Student: How does a binder cover a patch of aromatic and aliphatic side chains while accommodating the charges beside it? The target is constitutive ornithine decarboxylase from Gammaproteobacteria, possibly just one domain.

Target: MTSLRLSEAEGRVAAEGALPYPPGVLCVVPGEVWGGAVLRYFLALEEGVNMLPGFSPELQGVYSETDPDGIKRLYGNVLKA

Starting nanobody: QVQLQESGGGLVQPGGSLRLSCAASGSDAKFLLMGWYRQAPGKQREQVATITARYSPYYADSVKGRFTISRDNAKNTVYLQMNSLKPEDTAVYYCNALYAVSSSGFGESWGQGTQVTVSS

The predicted pose of the binder on its target:
């Protein structure tokens, strides 16, 4: 599996399940293709992490990292192409 | 408690236009994502369009080029301009919002839906 920015994940196959906490919102399961509503949901959370001081939502299968440019981005694990 | 109220649905002929509106009330929450889903009889609810707090839109392939989503963050209102309507667009349209409620929490709300019918 390979870790990559969710902003670059469209069309890639999820290697692990991803779920924003609390449950009741869209999720991806292992083997599903990243895209559509669930990807847009996580990217909206990424915007929130950068816009709202102290906003740090609990996420499963998606990991927040601060990149060298100082911007926080969400990462997910995908199957190799 | 965030409440969403849709308006603007109705009956329209093929090729016509409608503009849906959805206003959020009941909180000063920060709305991260607002958008529209639809459900036709006998079908699963599907995403139509969404827009982030920074106005980044997304569209389902079936509506690209015909529908335009926009939002007014000062009013916590999202709009869907639907042009070149087809009978296949007939559905109940639901507003949906994702909002931050605390430093680690967020919530989701759905509207009650507004009927759009495209028929001659």
């Amino acid at each position: 599996m390979t870790s990559l920015r969710l902003s670059e994940a469209e069309g890639r196959v999820a290697a692990e399940g991803a779920l924003p906490y609390p449950p009741g919102v869209l999720c991806v399961v292992p083997g599903e293709v990243w895209g559509g509503a669930v990807l847009r949901y996580f990217l909206a959370l990424e915007e929130g992490v950068n816009m709202l001081p102290g906003f740090s939502p609990e996420l499963q299968g998606v990991y927040s990292e601060t990149d060298p440019d100082g911007i926080k981005r969400l990462y997910g694990n995908v199957l190799k192409a | 408690q965030v409440q969403l109220q849709e308006s603007g649905g109705g009956l329209v002929q093929p090729g016509g236009s409608l503009r849906l509106s959805c206003a959020a009330s009941g909180s000063d929450a920060k709305f991260l994502l607002m958008g529209w889903y639809r459900q036709a009889p006998g079908k699963q609810r599907e995403q139509v369009a969404t827009i982030t707090a920074r106005y980044s839109p997304y569209y389902a392939d079936s509506v690209k080029g015909r529908f335009t989503i926009s939002r007014d963050n000062a009013k916590n209102t999202v709009y869907l301009q639907m042009n070149s309507l087809k009978p296949e667009d007939t559905a109940v349209y639901y507003c949906n919002a994702l909002y931050a409620v605390s430093s680690s929490g967020f919530g989701e709300s759905w509207g009650q839906g507004t009927q759009v019918t495209v028929s001659s």

Tutor: Every effect we discuss comes from scoring a predicted structure, without experimental confirmation. Numbering is sequential along each chain, not by an antibody scheme. Each variant is compared with the reference, the best design so far.

Student: What do K30G and L32D do in the binder's CDR1?

Tutor: The variant ranks far lower. K30 originally lies against target L52, and L32 against target F55. No reliable pose emerges, but removing one side chain and making the other charged plausibly costs nonpolar contact.

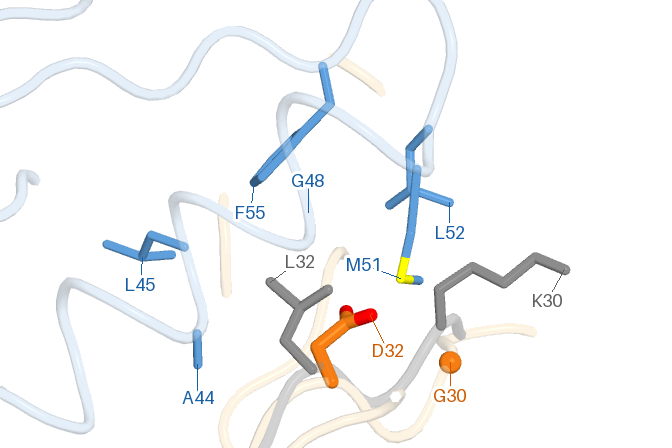
L32D and K30G overlaid on the earlier pose, with old side chains gray, new ones orange, and target residues, including L52 and F55, blue. In every panel, a dashed line is a polar contact in that particular model; some don't hold up in repeat predictions, and the text doesn't count them.

Student: And L33K with L98I in CDR3?

Tutor: That is strongly disfavored, and its placement is uncertain. Both leucines contact target Y41, with L33 also meeting target A44 and L98 target L45. Burying lysine there may be costly, though isoleucine's different branching could also matter.

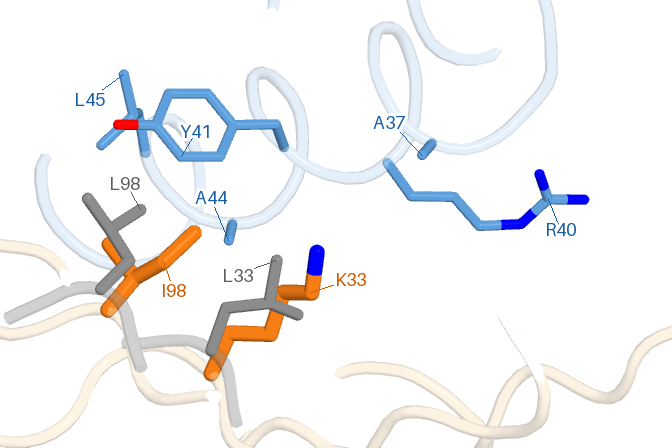
L33K and L98I beside target Y41, A44 and L45.

Student: What about Y58E in CDR2 with L98V?

Tutor: It ranks worse. Binder Y58 rests against target R40. Glutamate could in principle pair with that arginine, but no dependable pose supports this. Both substitutions remove nonpolar surface, a possible cause.

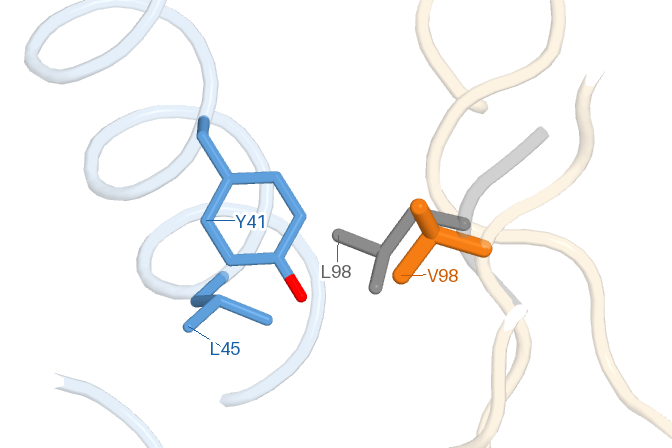
L98V beside target Y41 and L45.

Student: How do L32K and G105L fare?

Tutor: The predicted effect is strongly negative. L32 contacts target F55, which G105 only grazes. Added charge or bulk could disturb packing around that ring, although the new geometry is unresolved.

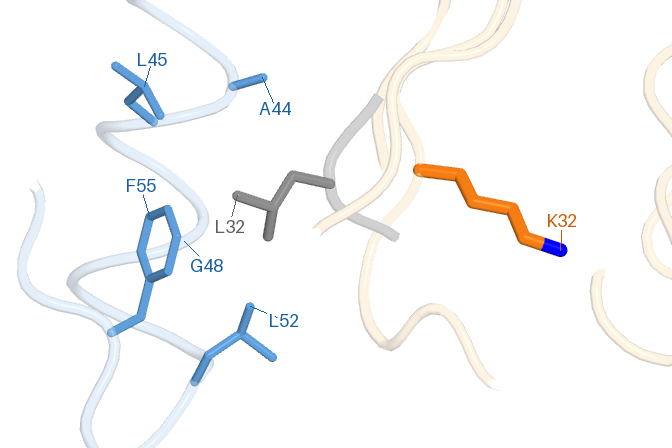
L32K near target L45, L52 and F55.

Student: Suppose we take R54Y and Y58F?

Tutor: The pair is inferior by the score, with no trustworthy pose. R54 lies along target E47 and M51 and hydrogen-bonds to E47 through backbone. Losing its charge might matter, as might losing the Y58 hydroxyl near target R40.

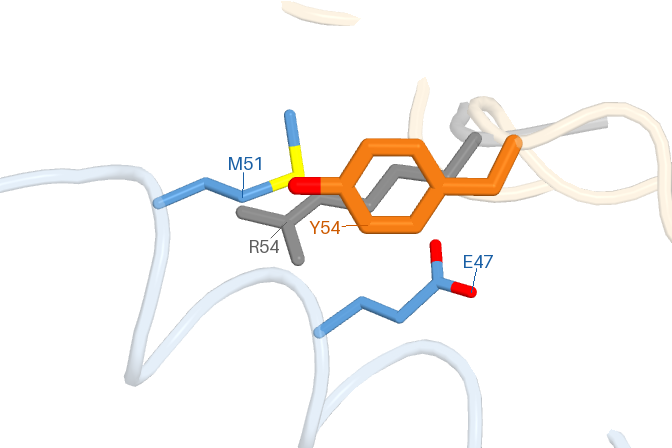
R54Y beside target E47 and M51.

Student: What of L32Y with A53Q?

Tutor: It ranks lower. L32 meets target F55, and A53 meets target M51. Larger, more polar replacements may fit poorly, but their positions are too uncertain to tell.

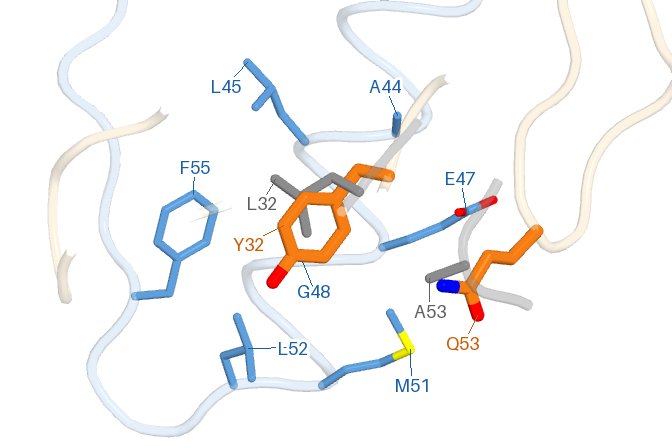
L32Y and A53Q near target M51, L52 and F55.

Student: And two tryptophans, T50W and F106W?

Tutor: The calculation disfavors them and settles on no clear arrangement. T50 only brushes target R40, whereas F106 nestles among target P20, Y21, P22, V25, Y41, L45 and P57. Either indole might crowd its surroundings.

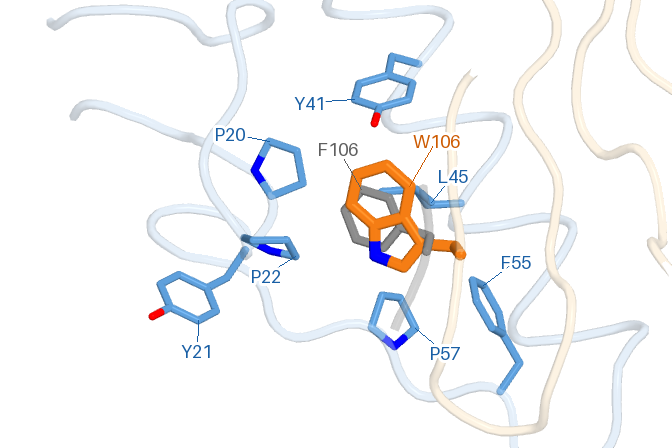
F106W among target P20, Y21, P22, Y41 and L45.

Student: What happens with L32M and L33I?

Tutor: The variant ranks far worse and cannot be placed reliably. The leucines cover target F55, Y41 and A44. Both replacements remain hydrophobic, which suggests that shape matters in this part of CDR1.

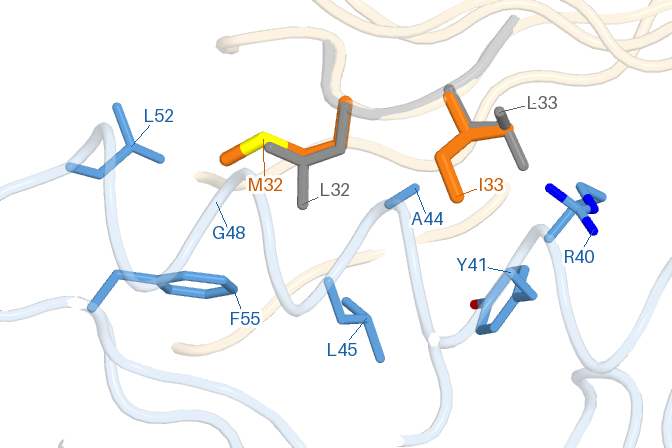
L32M and L33I overlaid on the earlier pose, near target Y41, A44 and F55.

Student: How about L98W with A100V?

Tutor: It ranks higher and replaces the starting design as the reference. W98 keeps contact with target Y41 and trades L45 for L26. V100 keeps target F55 and adds L52. The larger side chains may fill the nonpolar surface better, though neither earns separate credit. CDR2 contacts also shift: T52 gains target R40 and A44, while some packing against target E47 and M51 disappears.

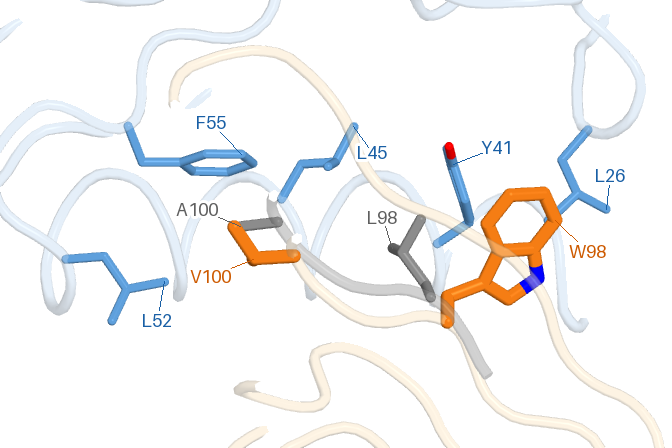
L98W and A100V with target L26, Y41, L52 and F55.

Student: From there, what do T52E and F106W do?

Tutor: They rank far lower, leaving the pose in doubt. T52 hydrogen-bonds to target E47, which glutamate could repel. Tryptophan may also fit poorly where F106 now meets target Y41, L45 and F55.

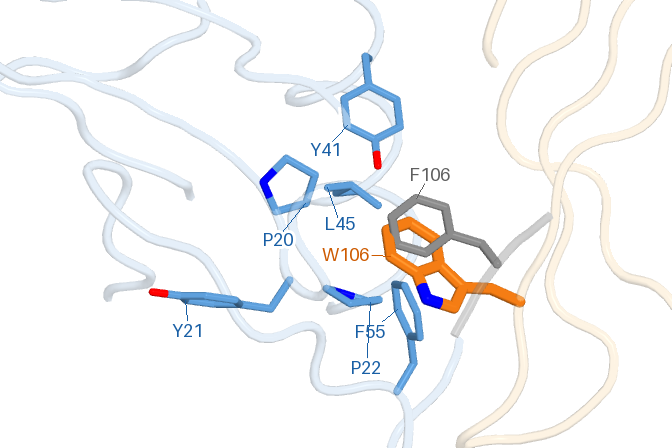
F106W near target Y41, L45 and F55.

Student: And L32K together with R54Y?

Tutor: That is far inferior by the score. In the reference, L32 touches target A44, and R54 has its backbone hydrogen bond to target E47. Without a credible new pose, a cost for burying lysine is only an inference.

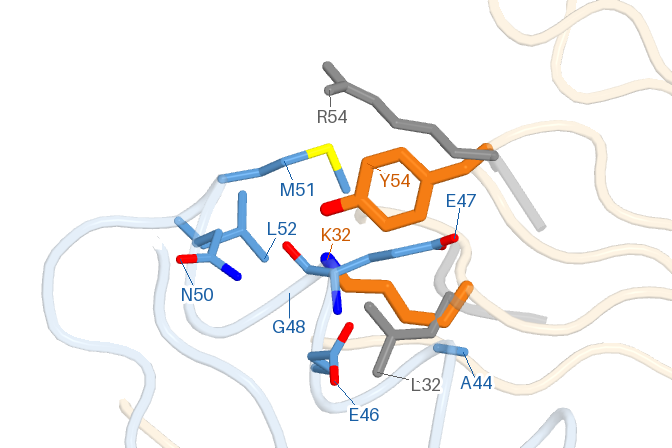
L32K and R54Y overlaid on the earlier pose, near target A44, E47 and M51.

Student: What about W98F and F106R?

Tutor: The predicted effect is negative. F98 retains target L26 and Y41. R106 hydrogen-bonds to the backbone of target Y21 and touches F55 and P57, but gives up Y41 and L45. The backbone bond between binder S103 and target S56 also disappears, so the losses may outweigh the new bond.

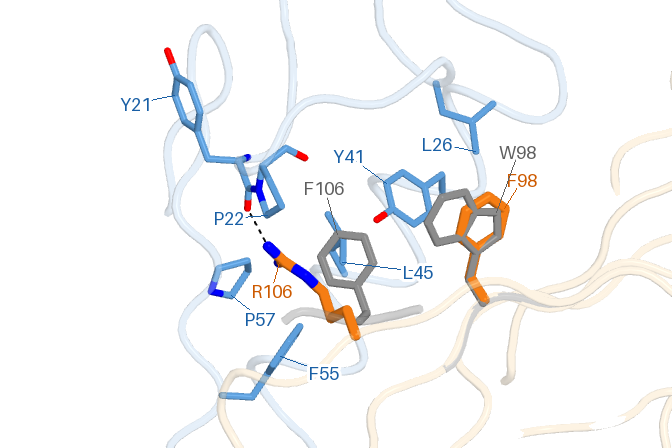
F106R and W98F with target Y21, L26, Y41 and F55.

Student: How do R54H and F106V compare?

Tutor: They rank about level, so the reference stays. H54 keeps the backbone bond to target E47, adds another hydrogen bond to it, and lies against E47 and M51. V106 retains only target F55. Gains and losses may cancel.

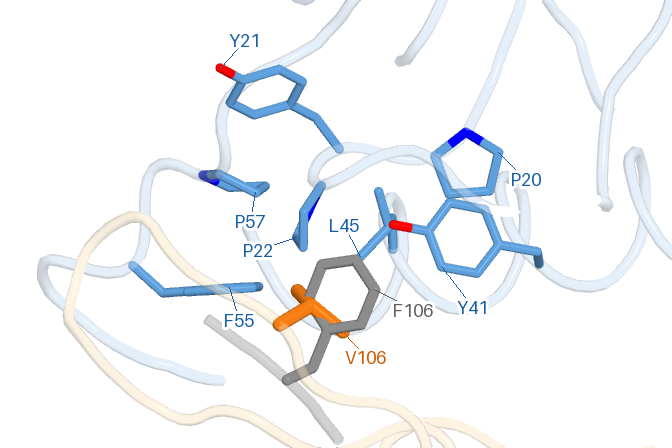
F106V near target Y41, L45 and F55.

Student: And binder P57R with F106Y?

Tutor: The calculation strongly disfavors it. Binder P57 has a backbone hydrogen bond to target R40, whereas R57 finds no stable partner. Y106 bonds to the backbone of target Y21 but leaves Y41 and L45. Binder A53 also loses its backbone bond to target E47, so a loosened CDR2 may contribute.

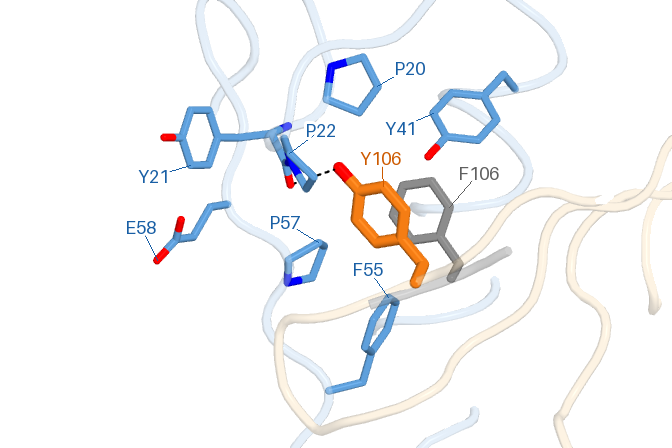
F106Y near target Y21, F55 and P57.

Student: What does S104R do with F106V?

Tutor: This variant ranks better and becomes the reference. S104 only skims the target, while R104 forms a salt bridge with target E58. V106 keeps target Y41 and F55 but loses L45. The charge pair is a plausible explanation, though S104R never appears alone.

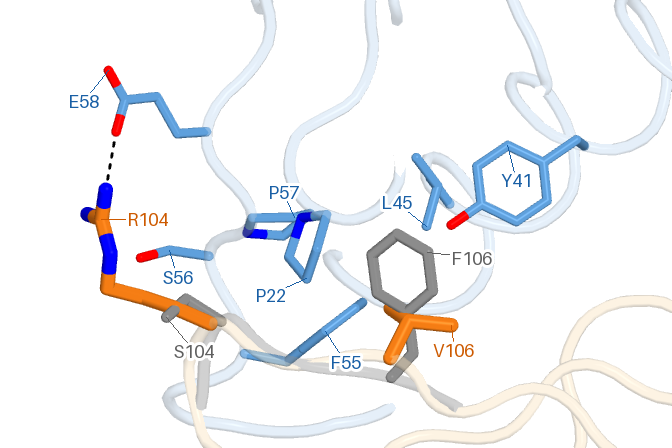
F106V and S104R with target Y41, F55 and E58.

Student: What about R54L and G105M?

Tutor: The predicted effect is positive, and both carry forward. L54 preserves the backbone bond to target E47 and adds packing against E47 and M51. M105 reaches target P22, whereas glycine merely grazes target F55. Either added nonpolar contact could help.

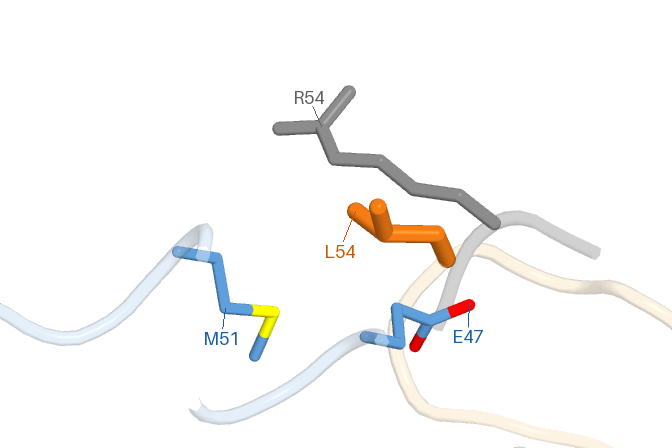
R54L beside target E47 and M51, with the old binder overlaid on the new pose.

Student: And T52F with A53R?

Tutor: The ranking is essentially unchanged, so neither is kept. F52 adds target R40 and L43 but loses threonine's hydrogen bond to E47. R53 repeats alanine's contacts with target E47 and M51. New hydrogen bonds link binder Q47 to target R40 and binder Y55 to target E46; the contacts do not explain why these bring no net gain.

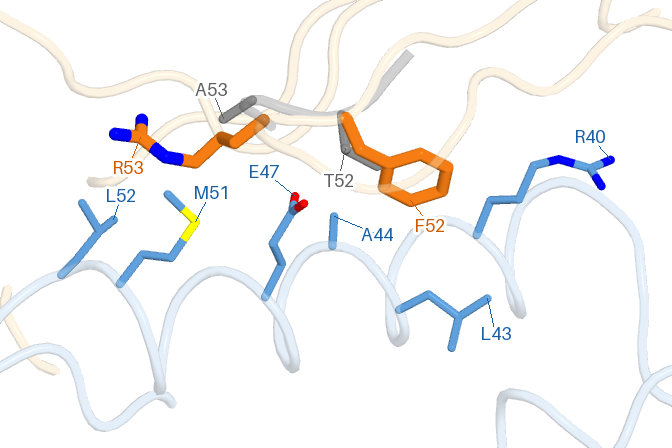
T52F and A53R with target R40, L43, E47 and M51.

Student: Which design ranks highest overall?

Tutor: The one carrying R54L, L98W, A100V, S104R, G105M and F106V. It ranks far above the start, with a confidently predicted interface: QVQLQESGGGLVQPGGSLRLSCAASGSDAKFLLMGWYRQAPGKQREQVATITALYSPYYADSVKGRFTISRDNAKNTVYLQMNSLKPEDTAVYYCNAWYVVSSRMVGESWGQGTQVTVSS

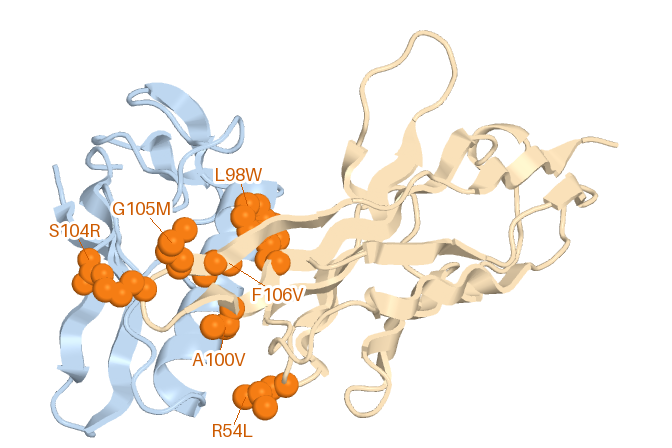
The final complex, with the target pale blue, the binder pale orange and side chains that differ from the start as orange spheres.

Student: So what does this target want from a binder?

Tutor: The predictions favor a largely hydrophobic CDR3: tryptophan at 98 against target P20, L26 and Y41, valines at 100 and 106 against target F55, and methionine at 105 against target P22. Beside these, binder S103 and R104 pair backbone to backbone with target S56 and E58. Arginine suits that acidic neighbor, although its salt bridge does not persist in the final model.

In CDR1, they favor keeping leucines at 32 and 33, over target F55, R40 and A44. In CDR2, they favor hydrogen bonds from positions 52 to 54 to target E47, nonpolar cover for target M51, and Y58 against target R40.

Variants with charge at binder 32, 33, 52, 57 or 58, or with tryptophan, tyrosine or arginine at 106, are disfavored. Because the substitutions come in pairs, each single-position preference remains an inference.